Scientist: The target is a YqcC-like domain-containing protein from Gammaproteobacteria: MELSQCQARSAELLLEIEAEMRRIGLWAQEAPSAADLASPLPFCCDTLNFAQWLQFVFLPRMKILLEAGAALPSQCGLAPMAEESFRFVEINTVKISALLRQVDDTLTAGAENCSSH

The starting antibody Fv is: VH: EVQLQESGPSLVKPSQTLSLTCSVTGDTINSNGWSWIRKFPGNKLEYMGYISQSGTAYYHPSLKSRISITRDTSKNQYYLQLNSVTTEDTATYYCASVSGSVWGAGTTVTVSS VL: DIVLTQSPATLSVTPGDSVSLSCRASQSVGKYLHWYQQKSHESPRLLIKYASQLASGIPSRFSGSGSGTDFTLSINSVETEDFGMYFCQQTPFGSDTFGGGTKLEIK

Folding the sequences together gives this model.
């Protein structure tokens, strides 16, 4: 997959992730505190649940990178984190988890095709 | 409604492999994640691991070298294998959904000569 | 491994009393802390998920609080069916662990 195709695919997947989060009730109306968002731990795992991290940290950061034409991360680990974090969620998370896996796959494919970047 | 039922031997000799089956009804095996938990004499619980909805297995580090969790979608079952058992593996073994919302009744396995 | 220390080990109460059970984690687990009840000869039953969310079908006399390292399960006006073992479980940034349990028994 070419770099520009990876960026286009990633942008499409981010829109689908937001739409699915809204559809299944994972999209919050209120943002966490600035202190919670500034956690130094991976996924802000001490202050945020995974849905909050997706909505208020991951998606905004990715949108900034895509708008600037900047390099995207080569790996994010979204699929394993989703599997762990959604264990106790009562709603059906199959589609959101599959979308997150597609983001991981797209970013890995982009890195392989653009390895000299 | 989802129901889980453990099956397998009640007595296993040391150094052998403990093999248990969990039969799932009311859900399809690949639409959820499924775990194995055991309760030792003395009421101590140990989380052994789970197989995720995508089919990836995750194991407790203390068991990682000798545990295997797998599934069979055609039989709607998932499995525990625990190699090289000792008397310290004597416990009641439970299958459960990864959400903890549904549990089997448990099966007691004694490891003894 | 994250160690979960539950206290007290045994709590003797009369039906109608209100009680609190403690679970302390050796390092922060955020809100990834869950509570189970297990009565004699029964399977564990999920009570509270993510520190404070009541599981489906659980009476409102049960509640949970805390985050990070200190967590509490509260039972308002204990009923006779509430006697048994209570366990906390953390879901990890490593591996799941359970606390040693608190036995709630009739005085």
């Amino acid at each position: 997959m070419e770099l520009s195709q990876c960026q286009a695919r990633s942008a499409e997947l981010l829109l689908e992730i937001e739409a699915e989060m809204r559809r299944i009730g994972l999209w919050a109306q209120e943002a966490p505190s600035a202190a919670d968002l500034a956690s130094p731990l991976p996924f802000c795992c001490d202050t945020l649940n995974f849905a909050q991290w997706l909505q208020f940290v991951f998606l905004p950061r990715m949108k900034i990178l895509l708008e600037a034409g900047a390099a995207l991360p080569s790996q994010c680990g979204l699929a394993p984190m989703a599997e762990e974090s959604f264990r106790f969620v009562e709603i059906n998370t199959v589609k959101i988890s599959a979308l997150l896996r597609q983001v991981d796959d797209t970013l890995t494919a982009g890195a392989e095709n653009c390895s000299s970047h | 409604e989802v129901q889980l039922q453990e099956s397998g031997p009640s007595l296993v000799k040391p150094s052998q492999t403990l093999s248990l089956t969990c039969s799932v009804t009311g859900d399809t095996i690949n639409s959820n994640g499924w775990s194995w938990i055991r309760k030792f004499p003395g009421n101590k619980l140990e989380y052994m691991g789970y197989i995720s909805q995508s089919g990836t297995a995750y194991y407790h580090p203390s068991l990682k070298s000798r545990i295997s969790i797998t599934r069979d979608t055609s039989k709607n079952q998932y499995y525990l294998q625990l190699n090289s058992v000792t008397t310290e593996d004597t416990a009641t073994y439970y299958c459960a959904s990864v959400s903890g919302s549904v549990w089997g009744a448990g099966t007691t396995v004694t490891v003894s000569s | 491994d994250i160690v979960l220390t539950q206290s007290p080990a045994t709590l003797s109460v009369t039906p109608g009393d209100s009680v609190s059970l403690s679970c302390r984690a050796s390092q922060s687990v955020g809100k990834y802390l869950h509570w189970y009840q297990q009565k004699s000869h029964e399977s564990p039953r999920l009570l509270i998920k993510y520190a404070s969310q009541l599981a489906s079908g659980i009476p409102s006399r049960f509640s949970g609080s805390g985050s990070g390292t200190d967590f509490t399960l509260s039972i308002n006006s204990v009923e006779t069916e509430d006697f048994g073992m209570y366990f906390c479980q953390q879901t990890p940034f490593g591996s799941d662990t359970f606390g040693g349990g608190t036995k709630l028994e009739i005085k």

Where do they meet?

Colleague: Around a target helix carrying Glu83 and Glu84 and the following loop with Arg87, Phe88 and Glu90. A helix spanning Val94 to Arg101 and a loop with Cys45 and Asp46 flank the site. All structures and binding outcomes here are computed rather than measured. Numbering is sequential along each chain; antibody residues are marked heavy or light, and the rest are the target's.

Scientist: Take heavy S99L with light H34F, S56N and P92Y. Heavy Ser99 hydrogen-bonds to Arg87, backbone to backbone, and light His34 packs against Phe88. Light Ser56 and Pro92 graze Glu90 and Glu84. Would you expect this to help engagement?

Colleague: No, it should hinder it greatly, and no reliable pose emerges. Larger side chains may crowd the Arg87 and Phe88 loop, but no swap can be singled out.

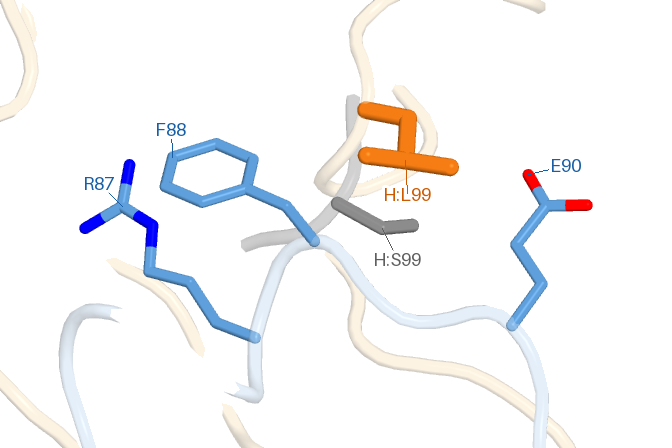
Heavy S99L near target Arg87, Phe88 and Glu90, with the old side chain gray, the new one orange and target residues blue. Here and below, any dashes link polar atoms that lie close in one sampled model; the text goes by what most predictions agree on, which may be fewer bonds.

Scientist: Try heavy S99A with light T91V, where the threonine rests against Arg87 and Phe88. Does this retain, exceed or fall short of the parent, our best design so far?

Colleague: Predicted binding falls far short, with no dependable placement. Both swaps remove a hydroxyl with little change in size, so polarity may matter here, though the contacts don't show why.

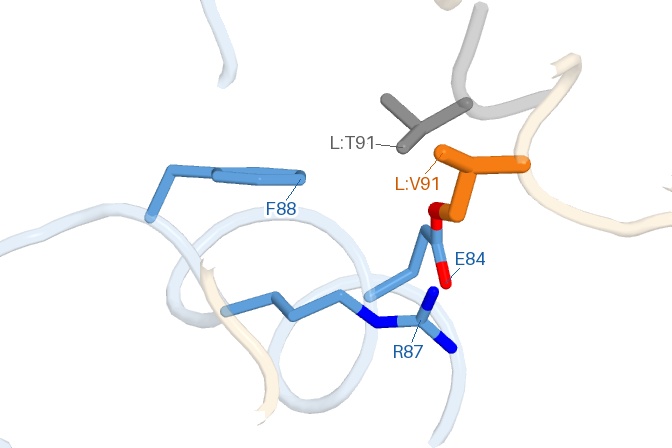
Light T91V beside target Glu84, Arg87 and Phe88.

Scientist: What is the net effect of heavy T56K and S99Y with light G30R and P92D? Heavy Thr56 brushes Glu83 and light Gly30 brushes Cys45 and Asp46; the other positions adjoin Arg87 and Glu84.

Colleague: A large predicted loss, leaving the pose uncertain. Aspartate could repel Glu84, or tyrosine might not fit beside Arg87.

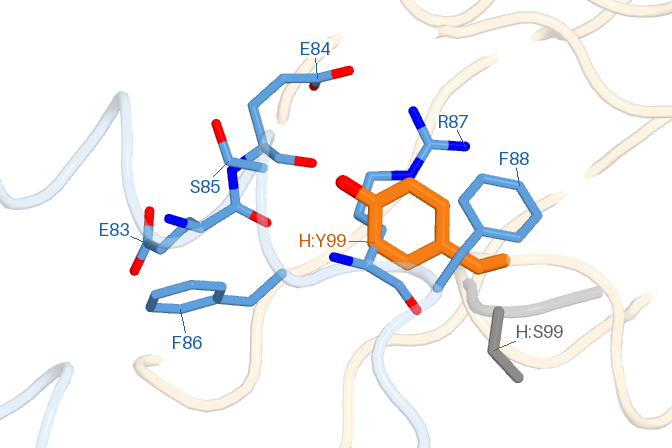
Heavy S99Y laid onto the parent's pose, beside target Glu83 through Phe88.

Scientist: Light Tyr32 skims Cys45, Leu48 through Phe50, Met81 and Ser85, while light Phe93 skims Met81. Should light Y32N with F93M help?

Colleague: Predicted engagement seems unaffected. Light Met93 packs against Cys45, light Asn32 just reaches it, and light Tyr50 loses its hydrogen bond to Phe88's backbone. Small gains and losses may cancel.

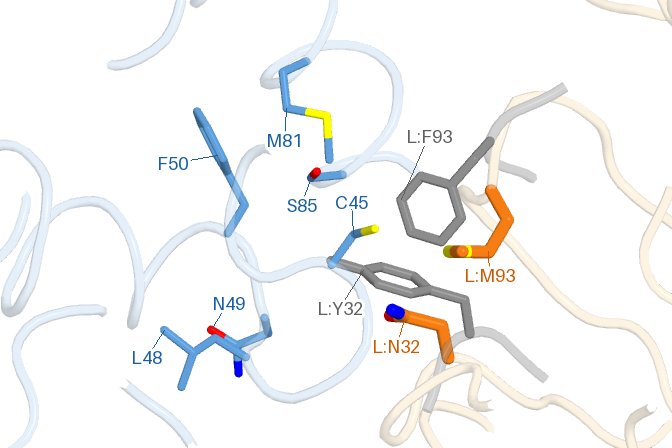
Light F93M and Y32N near target Cys45, Phe50, Met81 and Ser85.

Scientist: Heavy Tyr58 hydrogen-bonds to Glu83. How does heavy Y58W alone compare with the parent?

Colleague: It falls far short in the prediction, without a credible pose. Tryptophan is bulkier and holds its hydrogen-bond donor elsewhere, so it probably cannot replace the tyrosine hydroxyl at that carboxylate.

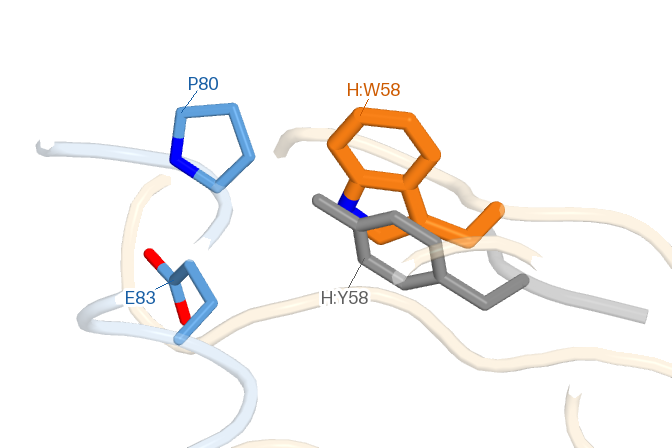
Heavy Y58W beside target Pro80 and Glu83.

Scientist: What if heavy Y58W comes with heavy S54R and light S56I and P92Q? Heavy Ser54 also hydrogen-bonds to Glu83, while the light positions sit loosely by Glu90 and Glu84.

Colleague: A large net loss is predicted, again with no settled pose. Heavy Y58W does that alone, so we learn only that the other swaps don't rescue it.

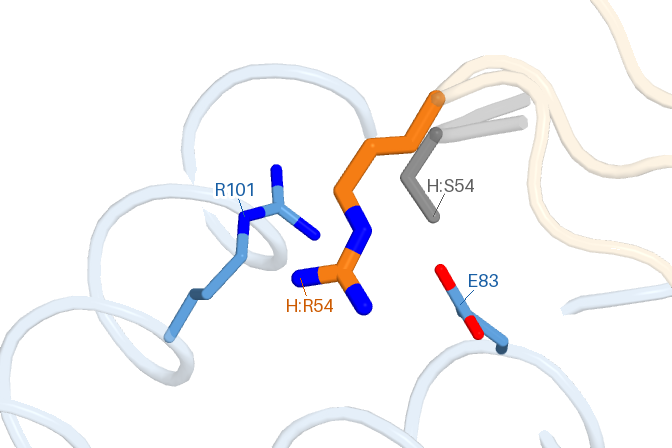
Heavy S54R laid onto the parent's pose, near target Glu83 and Arg101.

Scientist: Would you expect light H34A to help, at the histidine lying against Phe88?

Colleague: No, it should severely hinder engagement, and the placement becomes unreliable. Alanine probably leaves a gap where the histidine ring supports the target's phenyl ring.

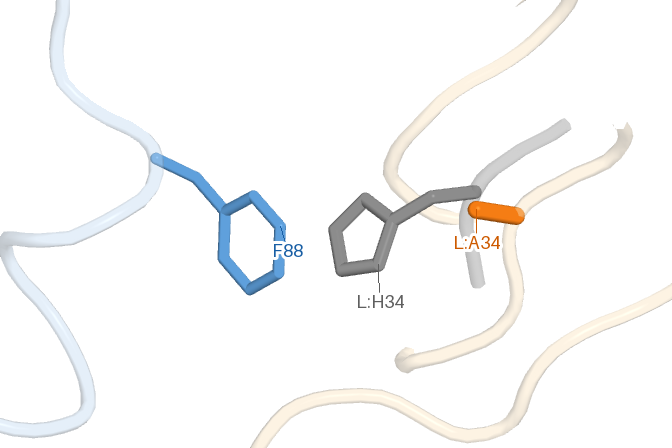
Light H34A beside target Phe88.

Scientist: Consider heavy S31N and S54L with light G30H and T91Q. Heavy Ser31 has no steady contact, heavy Ser54 bonds to Glu83, light Gly30 grazes Cys45 and Asp46, and light Thr91 meets Arg87 and Phe88. How does this compare?

Colleague: It exceeds the parent's predicted binding and becomes the new parent. Heavy Leu54 trades the hydrogen bond for packing against Glu83, Ser97, Ala98 and Arg101. Light Gln91 hydrogen-bonds to Glu84's side chain and backbone while still touching Phe88. Light His30 packs against Cys45 and Asp46, heavy Asn31 brushes Asn92 and Val94, and heavy Gln53 gains a hydrogen bond to Ser97. Longer side chains seem to reach unused surface, though the credit can't be divided.

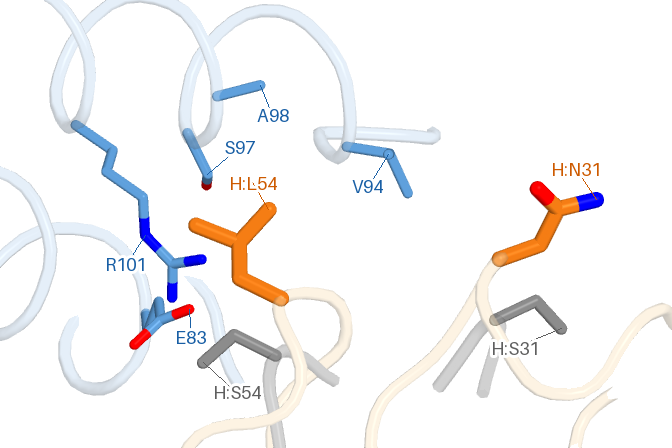
Heavy S54L and S31N near target Glu83, Val94, Ser97, Ala98 and Arg101.

Scientist: Light Tyr50 packs against Phe88 and hydrogen-bonds to the backbones of Ser85 and Phe88. Light Phe93 now covers Pro80 and Glu84, bonding to the latter through backbone. What is the net effect of light Y50M and F93M, plus light H30I and Q91M at the contacts just gained?

Colleague: A heavy predicted loss, with no trustworthy pose. Methionine cannot reproduce the side-chain hydrogen bonds of light Tyr50 or Gln91, which may explain it.

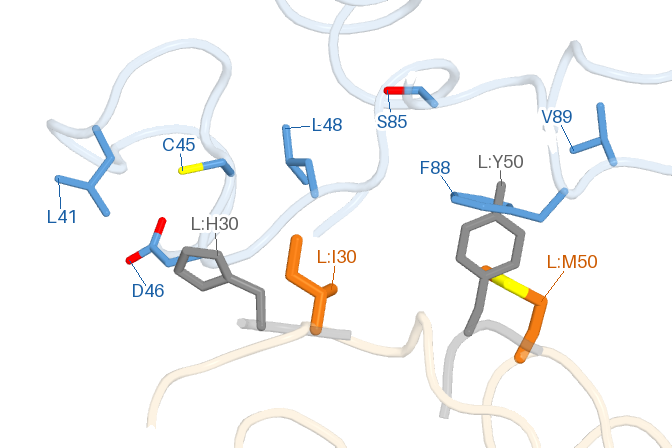
Light Y50M and H30I near target Cys45, Asp46, Ser85 and Phe88.

Scientist: Heavy Tyr50 hydrogen-bonds to Glu84 and packs against Arg87. Should heavy Y50H help, alongside heavy L54H and S99R and light Y50S, which alter contacts with the flanking helix, Arg87 and Phe88?

Colleague: No, it should weaken engagement sharply, and the pose is unresolved. Arginine beside Arg87 risks repulsion, and serine offers Phe88 little surface, but either explanation is tentative.

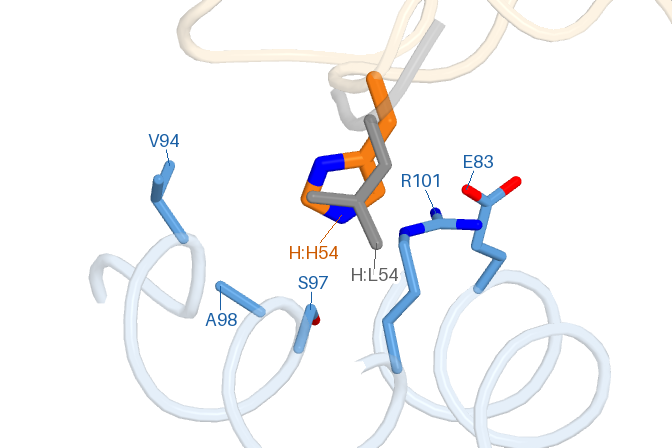
Heavy L54H near target Glu83, Val94, Ser97, Ala98 and Arg101.

Scientist: Take heavy Y50F and Y58R with light Y50N and Q91S. The old side chains hydrogen-bond to Glu84, Glu83, the Ser85 and Phe88 backbones, and Glu84, respectively. Is binding retained?

Colleague: It is predicted to fall well below the parent's, with no convincing placement. Disturbing so much of the polar network together may be too much, whatever each swap does individually.

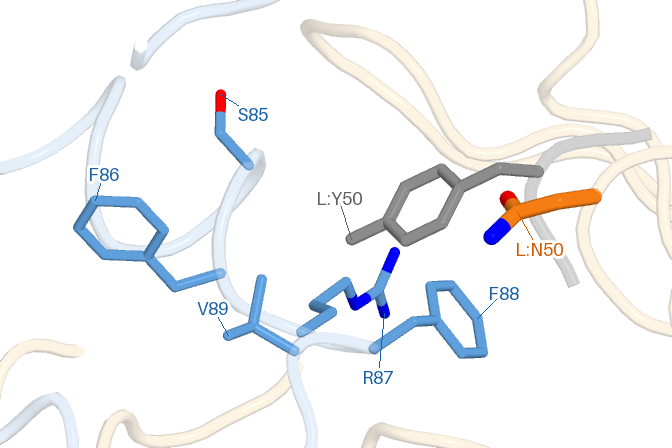
Light Y50N beside target Ser85 through Val89.

Scientist: Heavy Gln53 touches Val94 and bonds to Ser97. What comes of heavy Q53L with light Y50V, Q91N and P92H, whose old residues meet Ser85, Phe88 and Glu84?

Colleague: A large computed loss, and no reliable pose. Leucine and valine lack hydrogen-bonding groups, and asparagine may be too short to reach Glu84 as glutamine does.

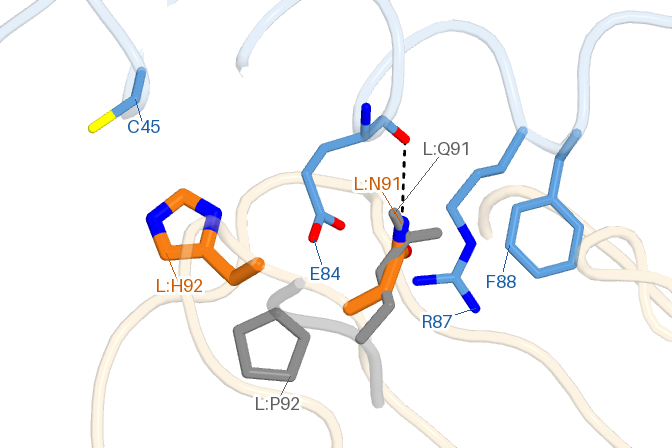
Light Q91N and P92H near target Cys45, Glu84, Arg87 and Phe88.

Scientist: In this parent, light Tyr32 only grazes Ser85. Would you expect light Y32R to help?

Colleague: Yes, it should help, and it is carried forward. Yet light Arg32 merely brushes Cys45 and Met81, and light Tyr50 loses its bond to Phe88's backbone. Positive charge might suit this acidic neighbourhood, but the contacts don't explain the gain.

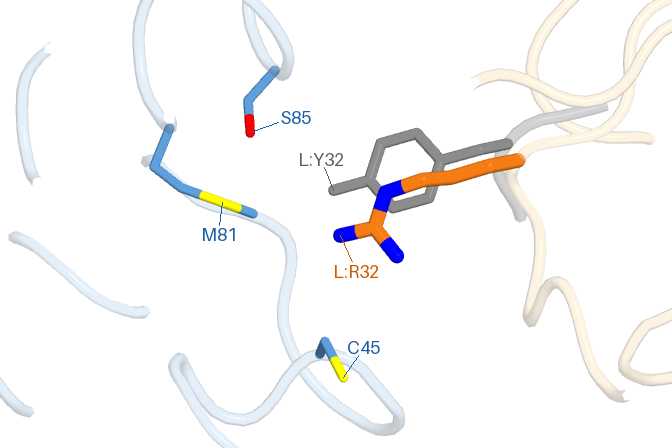
Light Y32R near target Cys45, Met81 and Ser85.

Scientist: Light Tyr50 still bonds to Ser85's backbone and packs against Phe88. Light Phe93 covers Pro80, Met81 and Glu84. How does light Y50I with F93S compare?

Colleague: Its predicted binding falls short. Light Ile50 keeps the Phe88 packing but loses the hydrogen bond, and light Ser93 scarcely reaches Glu84. Light Lys49 gains packing against Glu90, but heavy Gln53 and Ser99 lose their bonds to Ser97 and Arg87, and light Leu46 leaves Phe88. Removing these rings seems to loosen the wider interface.

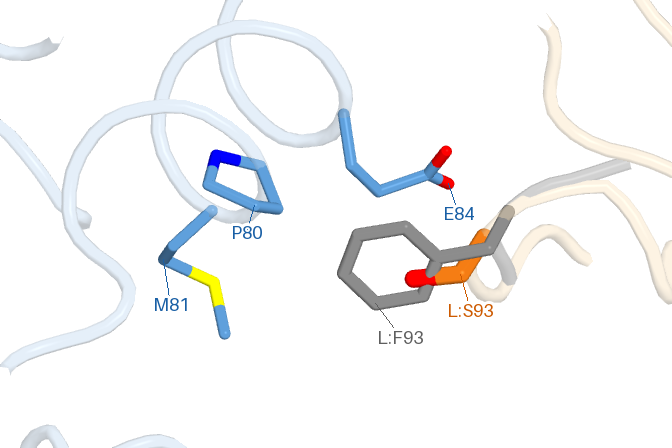
Light F93S near target Pro80, Met81 and Glu84.

Scientist: What is the net effect of heavy Y50F with light P92T? The tyrosine bonds to Glu84 and lies against Arg87; the proline hardly touches Glu84.

Colleague: A predicted gain, giving a new parent. Heavy Phe50 keeps the Arg87 packing without the Glu84 bond, while light Thr92 makes a backbone hydrogen bond to Glu84, plausibly through the amide hydrogen that proline lacks. Light Gln91 gains packing against Arg87, and light Asp96 no longer sits close to the like-charged Glu84. Neither swap is isolated, but heavy Y50F is evidently acceptable in this company.

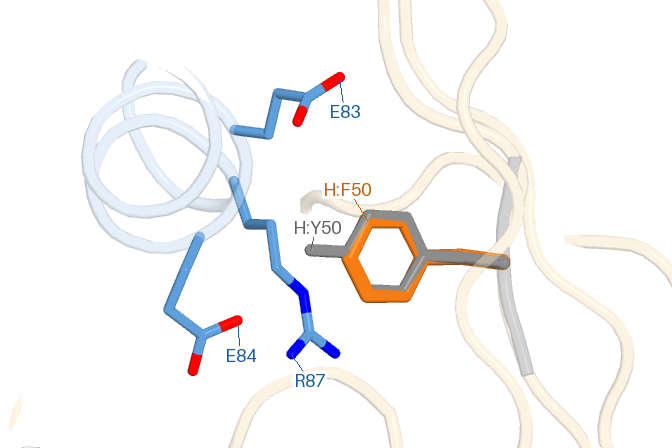
Heavy Y50F beside target Glu83, Glu84 and Arg87.

Scientist: Should heavy Y58F with light H30Y, Y50I and Q91D help? In order, the old residues engage Glu83; Asp46; Ser85 and Phe88; and Glu84, Arg87 and Phe88.

Colleague: No, it should hinder engagement badly, leaving no clear pose. The hydroxyls serving Glu83 and Ser85 disappear, and aspartate probably repels Glu84 where glutamine bonds to it.

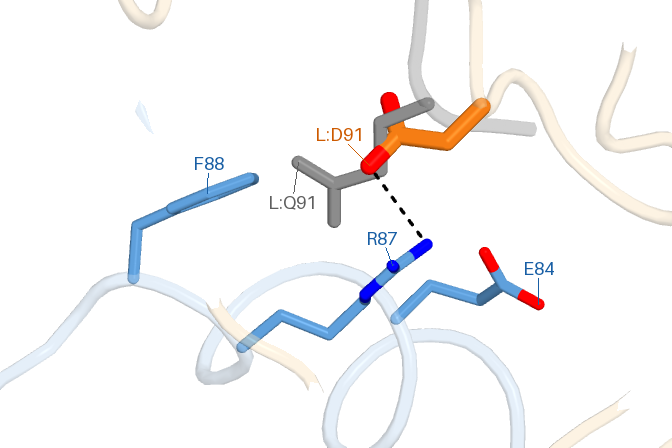
Light Q91D beside target Glu84, Arg87 and Phe88.

Scientist: Light Asp96 forms a salt bridge with Arg87, and light Gln89 skims Arg87 and Phe88. Do light D96Y and Q89L retain binding, together with light H30R by Asp46 and heavy S99E at the Arg87 backbone contact?

Colleague: The variant is predicted to fall far short, with its placement uncertain. Losing the salt bridge is a plausible cause, as is replacing the small heavy Ser99.

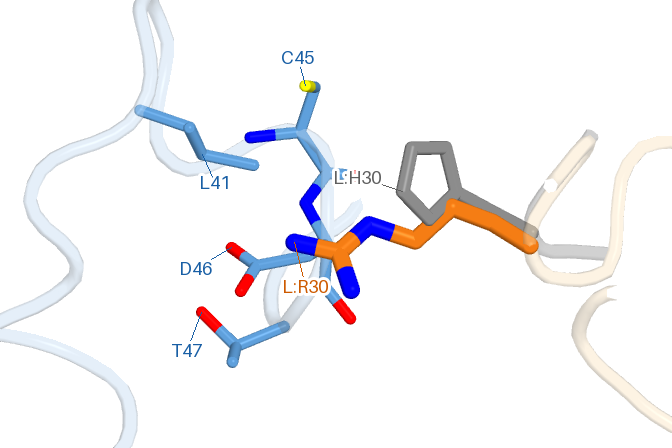
Light H30R laid onto the parent's pose, near target Leu41, Cys45, Asp46 and Thr47.

Scientist: What about heavy F50Y and L54G with light Q91M and G94S? Heavy Phe50 packs against Arg87, heavy Leu54 against the flanking helix, light Gln91 bonds to Glu84, and light Gly94 grazes Arg87.

Colleague: A large net loss is predicted, with no dependable pose. Earlier parents accommodate heavy Tyr50, so the missing leucine packing and glutamine bonds are likelier causes.

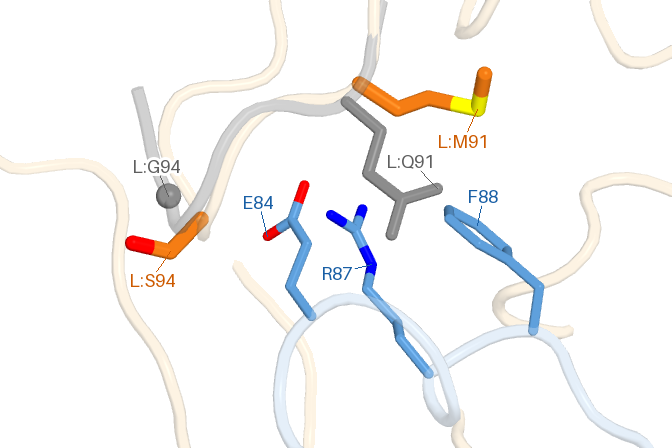
Light Q91M and G94S near target Glu84, Arg87 and Phe88.

Scientist: Which design is best overall?

Colleague: The one carrying heavy S31N, Y50F and S54L with light G30H, Y32R, T91Q and P92T. Its modelled interface is confident, and its predicted binding is far better than the start's. Its sequence is: VH: EVQLQESGPSLVKPSQTLSLTCSVTGDTINNNGWSWIRKFPGNKLEYMGFISQLGTAYYHPSLKSRISITRDTSKNQYYLQLNSVTTEDTATYYCASVSGSVWGAGTTVTVSS VL: DIVLTQSPATLSVTPGDSVSLSCRASQSVHKRLHWYQQKSHESPRLLIKYASQLASGIPSRFSGSGSGTDFTLSINSVETEDFGMYFCQQQTFGSDTFGGGTKLEIK

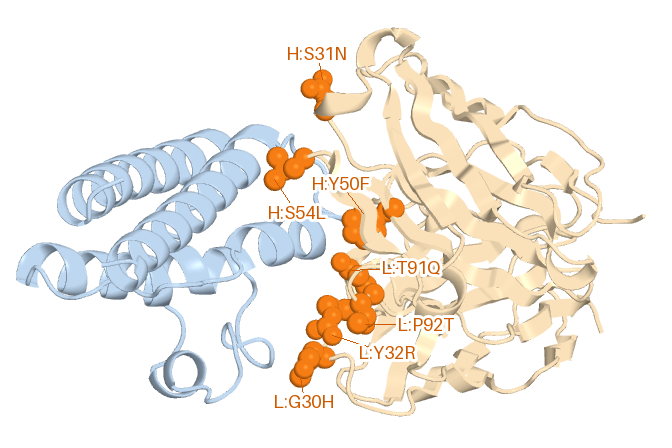
The final complex, with the target pale blue, the binder pale orange and side chains that differ from the start as orange spheres.

Scientist: So what does this target want from a binder?

Colleague: The predictions favor hydroxyls around Glu83, from heavy Ser52, Thr56 and Tyr58, and neutral partners for Glu84, from light Gln91 and the backbone at light 92 and 93. Arg87 is held by light Asp96's salt bridge, hydrogen bonds from heavy Tyr47 and Ser99's backbone, and packing from heavy Phe50 and Val98. Phe88 sits among light His34, Leu46, Lys49 and Tyr50, with that lysine also pairing with Glu90. At the edges, they favor heavy Gln53 and Leu54 against the flanking helix, and arginine at light 32.

The clearest things to avoid are tryptophan at heavy 58 and alanine at light 34. Replacing heavy Ser99 or light Tyr50, or putting an acid beside Glu84, also accompanies predicted losses, though only in combination with other swaps.